The target is 7,8-dihydroneopterin aldolase from Saprospiraceae, an enzyme of folate biosynthesis. The site is a mostly helical surface that mixes charged side chains with hydrophobic ones, and the binder is a 120-residue nanobody.

Target sequence: MAKIKLDGMSFYAHHGYYTHERTRGNNYMVDVTVETNIDGAALDDDLHQTINYEIIYRICSDIMEEPCKLIETVAFRIAHEIKKTFPKLKNIVVVLHKIKPELGGPVQSAQIIYKLK

Starting nanobody: QVQLQESGGGLVQAGGSLRLSCAASGSIFSIIFTDWDRQAPGKQRELVATIAVSGRIRYADSVKGRFTISRDNAKNTVYLQMNSLKPEDTAVYYCNALIQGSSGPYRRYWGQGTQVTVSS

In silico complex, binder last:
């Protein structure tokens, strides 16, 4: 089993509980980690048996384009869409960062970590 | 070996309907995404609708509530039902899909496009 990461995917998106947040938007960053068996792909150099990073990026991009009230909902949807696309993946971890959230003082990010086993 | 074939374009009066089809043929293991794009003269190509292998669907804001994307997995065919058509929907509509062939990498395939003309 190997861990595969796609790290630091940046998006401008319109998530948020309040309407003015969804109108204005904010910067987000997404990290995805999955566990998979790569032995067959590595032995045969066979892309058919391994994760396509472009597909994971497309899933994240598509879901980030759909505003949600809760960033938990966004992370949940990303993880489950990855699982539906690649049913044999295990231990999908999605970290969604809201960059510089408005909390009354300086904060670099607020994060949701969602794990789908 | 893998081919996309579009059909269903034509001339229609405003308020009318058309159904576009995008049939994929060849040695196909999985169709990951199928997109309908359109390009009007002098405009940039824009995404109209997409359907993922999971069944997740997205539409451009300009067509929500009027267009419906659907899929027949037995025929490897994706449809775009276009209702309440407006003159601004006039464009060449392109089907494209990200497809994994039976023994190859993921590749994007494009149809040749089909003209949709909506008269006022």
């Amino acid at each position: 089993m190997a861990k595969i990461k796609l790290d630091g995917m940046s998006f401008y998106a319109h998530h948020g509980y309040y309407t003015h947040e969804r109108t204005r938007g904010n910067n987000y960053m997404v990290d995805v980690t999955v566990e998979t068996n790569i032995d067959g792909a590595a032995l045969d150099d066979d892309l058919h048996q391994t994760i396509n990073y472009e597909i994971i990026y497309r899933i994240c991009s598509d879901i980030m384009e759909e505003p949600c009230k809760l960033i938990e909902t966004v992370a949940f949807r990303i993880a489950h869409e990855i699982k539906k696309t690649f049913p044999k993946l295990k231990n999908i971890v999605v970290v969604l960062h809201k960059i510089k959230p408005e909390l009354g003082g300086p904060v670099q990010s607020a994060q949701i970590i969602y794990k789908l086993k | 070996q893998v081919q996309l074939q579009e059909s269903g374009g034509g001339l229609v009066q405003a308020g009318g309907s058309l159904r576009l089809s995008c049939a994929a043929s060849g040695s196909i293991f999985s169709i990951i995404f199928t997109d309908w794009d359109r390009q009007a003269p002098g405009k940039q190509r824009e995404l109209v609708a997409t359907i993922a292998v999971s069944g997740r669907i997205r539409y451009a804001d300009s067509v929500k509530g009027r267009f419906t994307i659907s899929r027949d997995n037995a025929k490897n065919t994706v449809y775009l039902q276009m209702n309440s058509l407006k003159p601004e929907d006039t464009a060449v509509y392109y089907c494209n899909a990200l497809i994994q062939g039976s023994s190859g990498p993921y590749r994007r395939y494009w149809g040749q496009g089909t003209q949709v003309t909506v008269s006022s």

Every structure and outcome here comes from computation, not measurement. Residues are numbered sequentially along each chain, not by an antibody scheme. Each step makes two swaps in the best design so far, the incumbent. Swapped residues always belong to the nanobody, and the residues they touch belong to the target.

The first step changes Phe33 to Asp in CDR1 and Ser54 to Pro in CDR2. Phe33 rests against the target's Arg58, while Ser54 hydrogen-bonds to Glu81 and touches Lys84. Predicted binding drops sharply, and no reliable pose emerges. Losing either the aromatic ring or the hydrogen bond could be responsible.

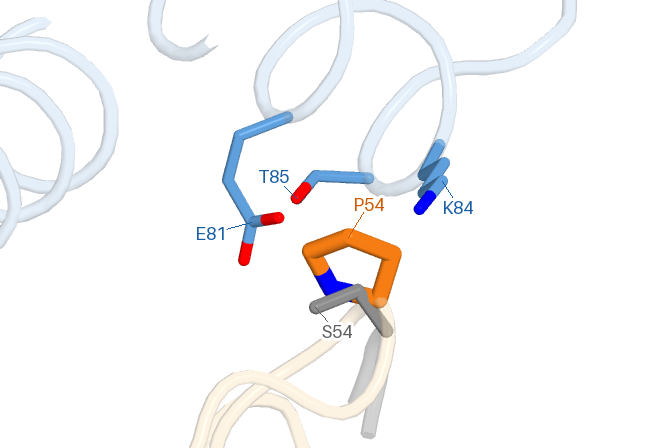
Ser54 to Pro, laid onto the earlier pose near Glu81, Lys84 and Thr85, with the old side chain gray, the new one orange and target residues blue. Each close-up shows one of several predicted models, with close polar atoms joined by dashes; only those that persist from model to model count as bonds in the text.

Next come Arg56 to Met in CDR2 and Gly101 to Leu in CDR3. Arg56 lies against Ile63 and Glu81, close to the target's Arg77, and Gly101 has no lasting contact. The consequence is stronger predicted binding, making this the incumbent. Met56 keeps both contacts without putting a positive charge beside Arg77. That relief is the likelier explanation, since Leu101 finds no steady partner, though neither swap is tested alone.

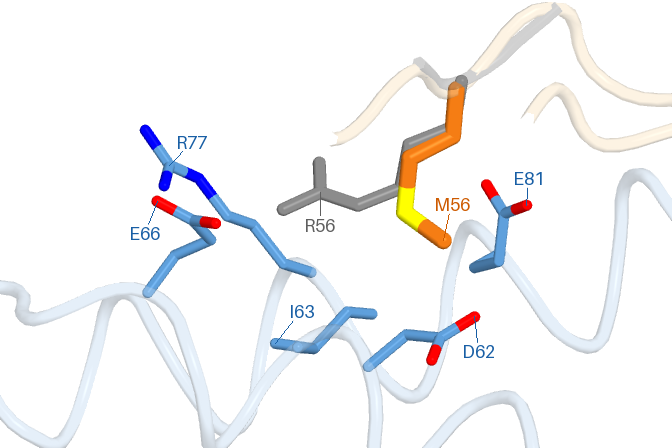
Arg56 to Met, with the target's Ile63, Arg77 and Glu81.

The third step pairs Ala52 to Arg in CDR2 with Tyr106 to Thr in CDR3. Ala52 only grazes Glu81, while Tyr106 now sits against Ile55 and Phe86. The variant's modelled affinity comes out far behind the incumbent's, with no dependable placement. Threonine probably cannot cover the hydrophobic surface that the ring did, and arginine's bulk may add trouble.

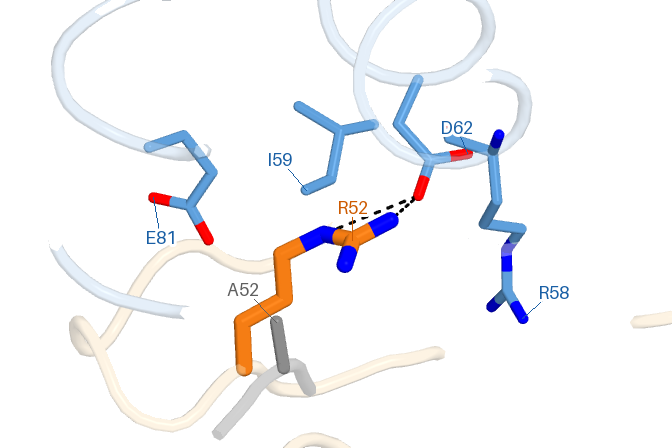
Ala52 to Arg, with the target's Arg58, Asp62 and Glu81.

Phe33 to Tyr and Thr50 to Ser both involve the target's Arg58, which Phe33 leans on and Thr50 hydrogen-bonds to from CDR2. Predicted binding stays about where it was, and the incumbent stands. Tyr33 keeps the ring contact, but Ser50 only brushes the arginine. Both swaps may be harmless, or a gain may offset a loss.

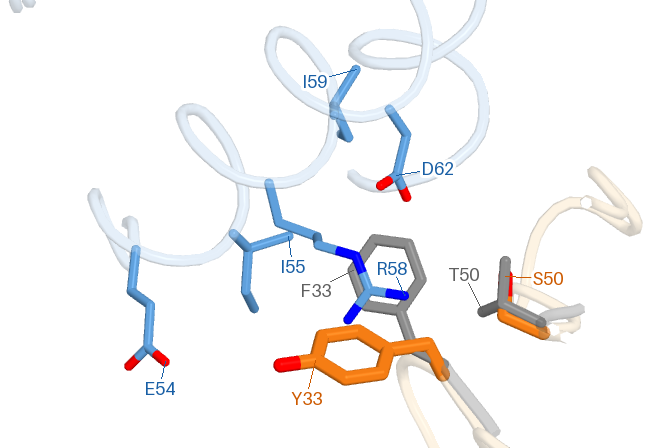
Phe33 to Tyr and Thr50 to Ser around the target's Arg58.

Step five makes Val53 to Ile in CDR2 and Ser102 to Arg in CDR3. Val53 touches Thr85, and Ser102 has no regular partner. Computed binding is essentially preserved, so neither swap is kept. Ile53 still meets Thr85, Arg102 makes no stable contact, and the nanobody's Tyr106 picks up Ile51. The larger side chains seem to fit without adding much.

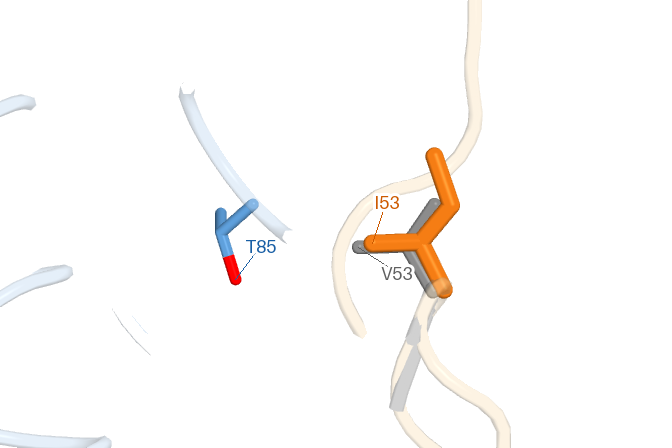
Val53 to Ile beside the target's Thr85.

Ser54 to Glu then comes with Gly104 to Leu. Ser54 holds its hydrogen bond to Glu81, while Gly104, in CDR3, has no consistent contact. Expected affinity falls far short of the incumbent's, and the pose becomes uncertain. Glutamate would put a negative charge where serine bonded to an acid, and replacing glycine may also restrict the loop.

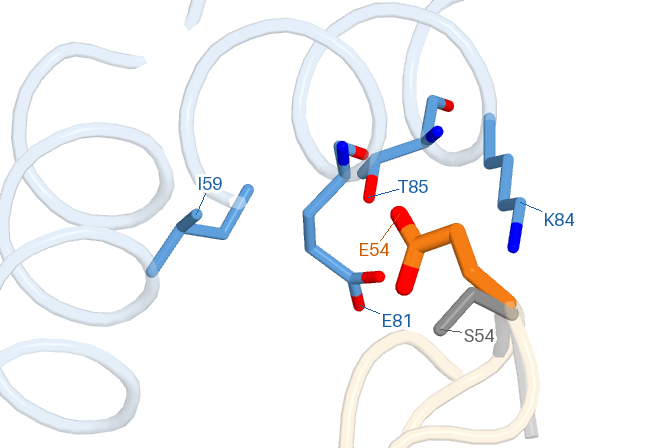
Ser54 to Glu, laid onto the earlier pose near the target's Glu81 and Lys84.

Step seven combines Phe33 to Tyr, at the contact with the target's Arg58, and Tyr106 to Ser, at the contact with Ile55 and Phe86. Predicted binding goes down steeply. Tyr33 still lies against the arginine, but Ser106 loses both partners and merely skims Asn52. Since Tyr33 was tolerated in step four, the missing ring at 106 is the likely cause.

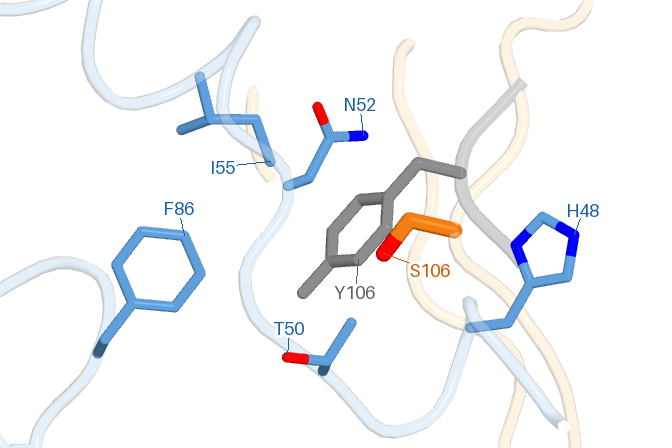
Tyr106 to Ser, with the target's Asn52, Ile55 and Phe86.

Both of the next swaps are in CDR3: Leu98 to Phe and Gly104 to Gln. Leu98 sits against Ile55, and Gly104 holds nothing steadily. The result is weaker modelled binding. Phe98 meets Glu54 instead of Ile55, and Gln104 just reaches His48. A rigid ring may fit poorly beside Ile55, though the lost glycine could matter too.

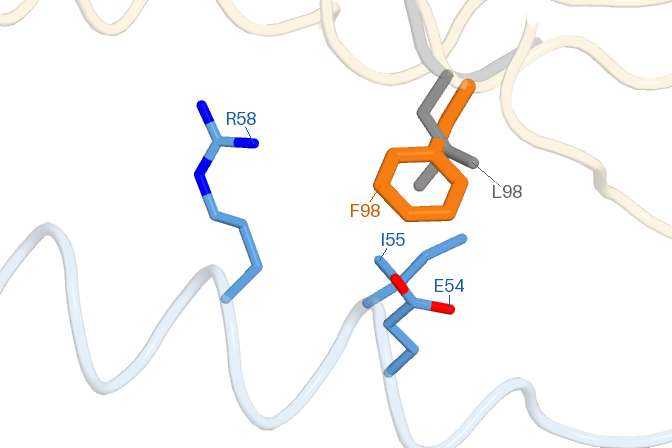
Leu98 to Phe, with the target's Glu54, Ile55 and Arg58.

Step nine tries Ser54 to Gly, at the bond to Glu81, and Tyr106 to Arg, at the Ile55 and Phe86 patch. Against the incumbent, computed affinity comes out far behind, and the nanobody has no convincing position. Glycine has no hydroxyl to offer, and arginine brings charge to a hydrophobic surface. Either could explain the drop.

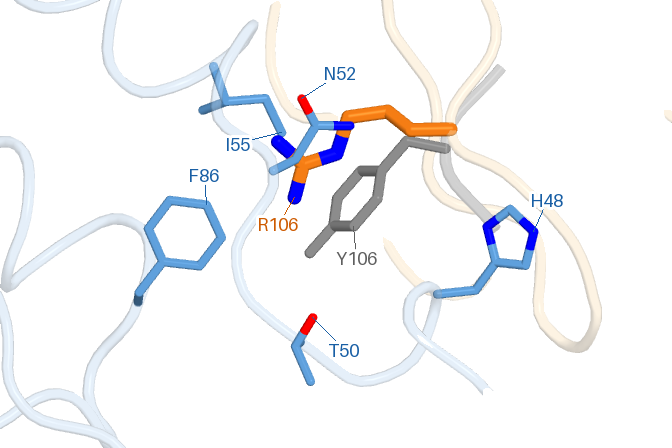
Tyr106 to Arg, laid onto the earlier pose near the target's Ile55 and Phe86.

Then come Ile32 to Thr, in CDR1, and Val53 to Pro. The old residues touch Ile55 and Thr85, respectively. Predicted binding plunges, leaving no trustworthy pose. Threonine offers Ile55 less hydrophobic surface, and proline may distort CDR2 next to the nanobody's Ser54, but the effects cannot be separated.

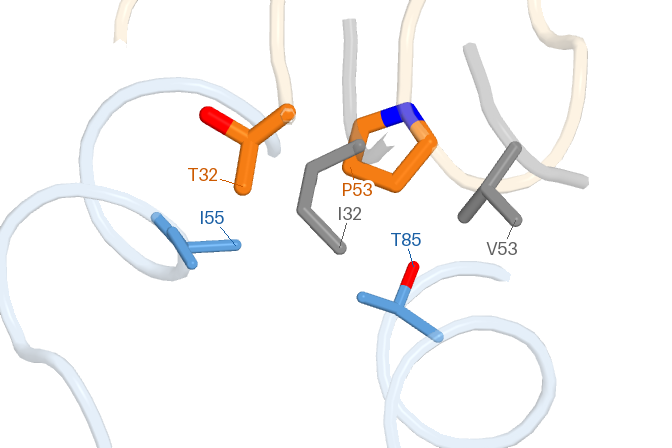
Ile32 to Thr and Val53 to Pro, with the target's Ile55 and Thr85.

Step eleven changes two neighbours, Val53 to Ile and Ser54 to Val, which contact Thr85 and the Glu81 and Lys84 pair, respectively. The consequence is much weaker expected binding, with the pose unresolved. Ile53 was tolerated in step five, so suspicion falls on Val54, which cannot donate a side-chain hydrogen bond to Glu81.

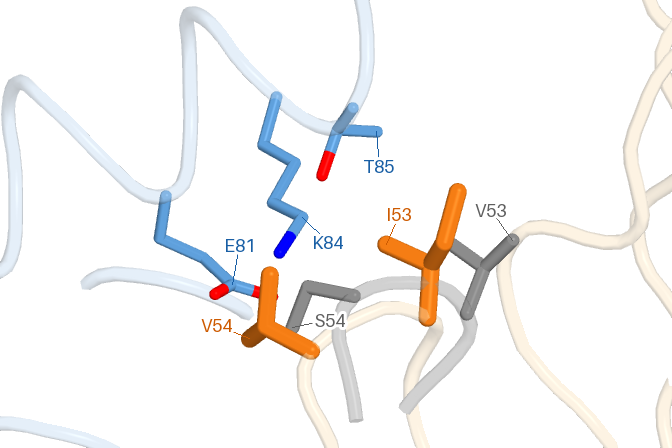
Val53 to Ile and Ser54 to Val, with the target's Glu81, Lys84 and Thr85.

Phe33 to Tyr is next paired with Leu98 to Met. Phe33 lies along the target's Arg58, and Leu98 against Ile55. This variant's predicted affinity comes out ahead, and it becomes the incumbent. Tyr33 keeps the arginine contact, while Met98 touches both Glu54 and Ile55. Flexible methionine seems able to reach the glutamate without leaving the isoleucine, as Phe98 did not. Tyr33 may also contribute.

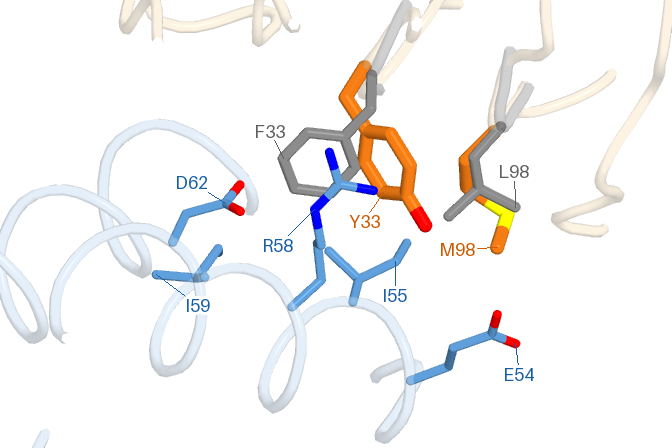
Phe33 to Tyr and Leu98 to Met, with the target's Glu54, Ile55 and Arg58.

Step thirteen makes Pro105 to Ser and Tyr106 to Lys in CDR3. Pro105 rests on His48, and Tyr106 now spans Asn52, Ile55 and Phe86. Modelled binding falls a long way. Ser105 only brushes Asp46 and His48, and Lys106 retains just Phe86. Elsewhere, Val53 loses Thr85 and Met98 loses Glu54, suggesting that the disturbance spreads across the interface.

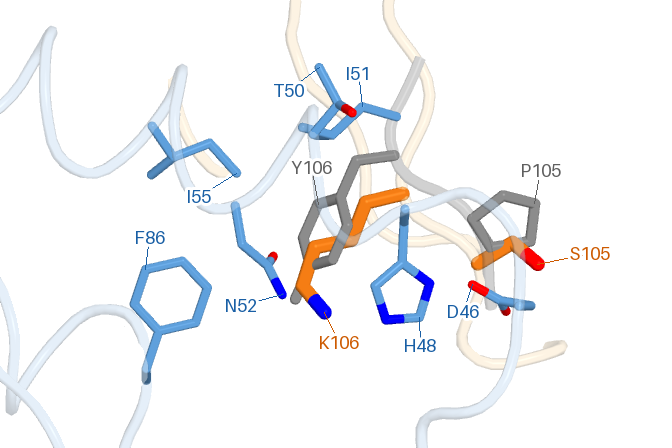
Pro105 to Ser and Tyr106 to Lys, with the target's His48, Asn52, Ile55 and Phe86.

Ser54 to Tyr and Tyr106 to Ser follow, altering the bond to Glu81 and the contacts with Asn52, Ile55 and Phe86. Predicted binding is greatly weakened, and no credible pose remains. Ser106 already accompanied a steep loss in step seven, so this says little about Tyr54, whose hydroxyl may sit too far out to replace serine's.

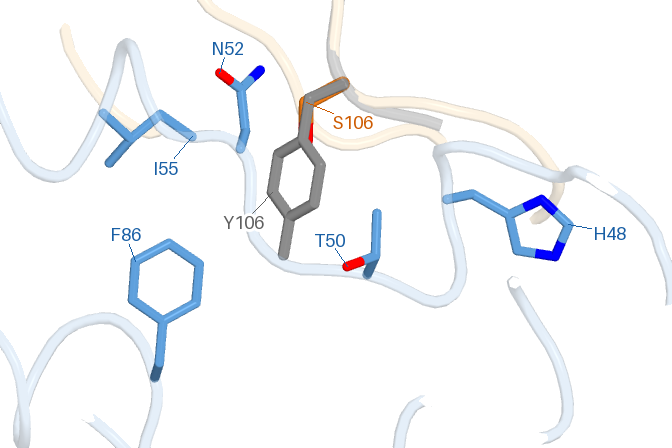
Tyr106 to Ser, with the target's Asn52, Ile55 and Phe86.

Step fifteen works within CDR1, with Ser30 to Asp and Tyr33 to Phe. Ser30 has no settled contact, and Tyr33 lies against the target's Arg58. Computed affinity comes out behind the incumbent's. Phe33 touches both Ile55 and the arginine, while Asp30 remains unpartnered, so the contacts do not explain the loss. Tyrosine may be preferable at 33, or the new charge may be unwelcome.

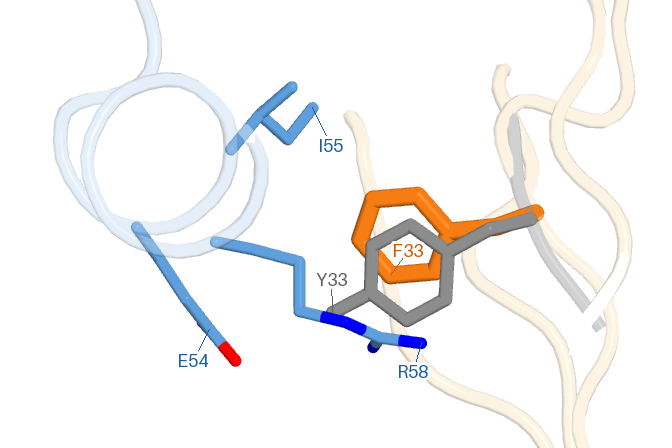
Tyr33 to Phe, with the target's Glu54, Ile55 and Arg58.

Next are Tyr33 to Thr and Tyr106 to Gly. One ring meets the target's Arg58, and the other Asn52, Ile55 and Phe86. Expected binding drops heavily, with no secure placement for the nanobody. Removing both rings probably takes away too much contact surface, though their shares are unknown.

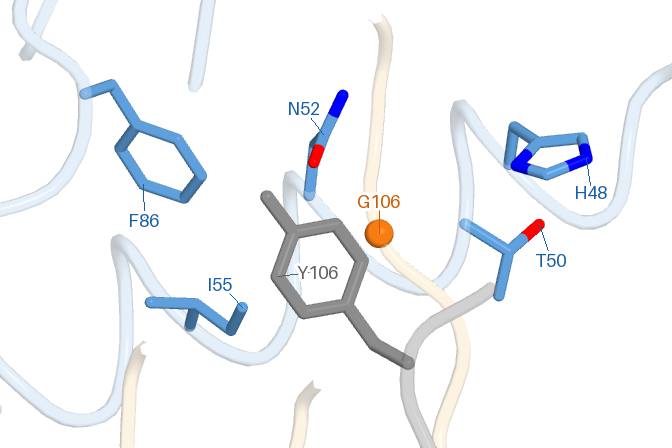
Tyr106 to Gly, with the target's Asn52, Ile55 and Phe86.

Step seventeen brings Ser54 to Ile and Pro105 to Leu. The serine bonds to Glu81 and touches Lys84, and the proline sits on His48. The outcome is far weaker predicted binding and a doubtful pose. Like valine, isoleucine cannot supply the hydrogen bond, and CDR3 may also miss proline's rigidity.

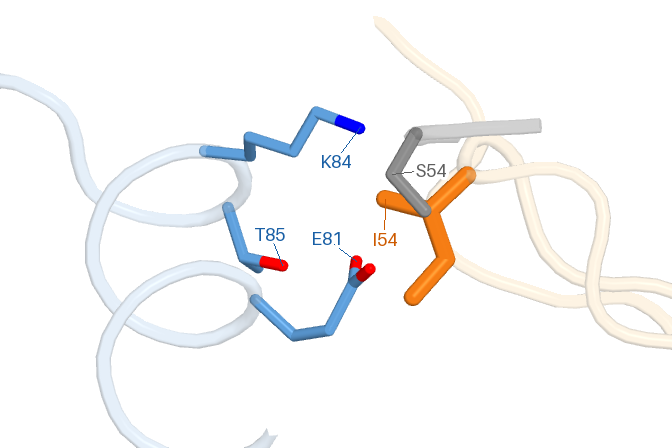
Ser54 to Ile, with the target's Glu81, Lys84 and Thr85.

Ala52 to Lys and Met56 to Phe both alter CDR2. Ala52 makes glancing contact with Glu81, while Met56 now touches Asp62, Ile63 and Glu81. Modelled affinity comes out ahead, and the variant becomes the incumbent. Lys52 forms a salt bridge with Asp62, despite lying near the target's positive Arg58. Phe56 gives up Glu81 but keeps Asp62 and Ile63. The bridge, the ring or both could account for the gain, and the result hints that positive charge at 52 was not itself the problem in step three.

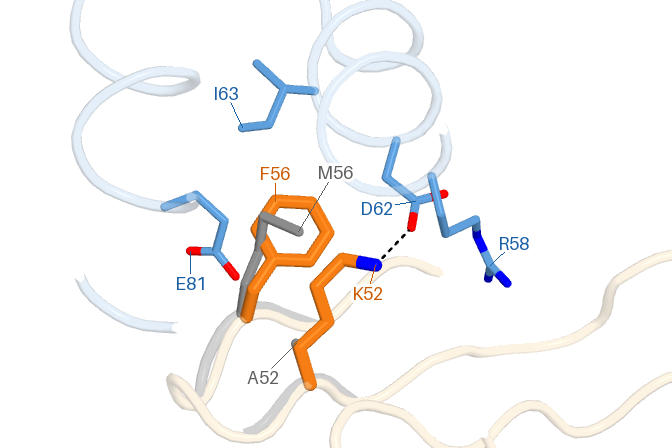
Ala52 to Lys and Met56 to Phe, with the target's Arg58, Asp62, Ile63 and Glu81.

That design is the best overall, with a confidently modelled interface and far stronger predicted binding than the start. It carries Phe33 to Tyr, Ala52 to Lys, Arg56 to Phe, Leu98 to Met and Gly101 to Leu.

Final nanobody: QVQLQESGGGLVQAGGSLRLSCAASGSIFSIIYTDWDRQAPGKQRELVATIKVSGFIRYADSVKGRFTISRDNAKNTVYLQMNSLKPEDTAVYYCNAMIQLSSGPYRRYWGQGTQVTVSS

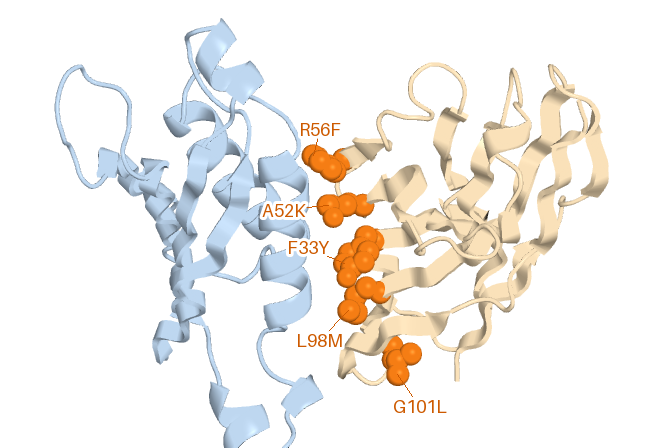
The final complex, with the target pale blue, the nanobody pale orange and side chains that differ from the start as orange spheres.

For this target, the predictions most consistently favor keeping the nanobody's Ser54, a small hydrogen-bond donor to Glu81, and Tyr106, a broad ring over Asn52, Ile55 and Phe86. Every variant replacing either fares far worse, although each also carries a second swap. They also favor hydrophobic cover for the target's Ile55, supplied by Ile32 and a flexible Met98, with Pro105 resting on His48.

The target's Arg58 is best met by an aromatic at 33, perhaps preferably tyrosine, alongside a salt bridge from Asp35 and a hydrogen bond from Thr50. The target's acids take positive partners in the final model: Asp62 pairs with the nanobody's Lys52 and Arg58, and Glu54 with its Arg108. Position 56 appears to suit an uncharged, hydrophobic side chain against Ile63.

The predictions argue against a positive charge at 56 near the target's Arg77, small or charged replacements at 106, and any tested substitute for Ser54. With less certainty, they also discourage giving up the ring at 33, placing a rigid ring at 98, or putting proline into CDR2.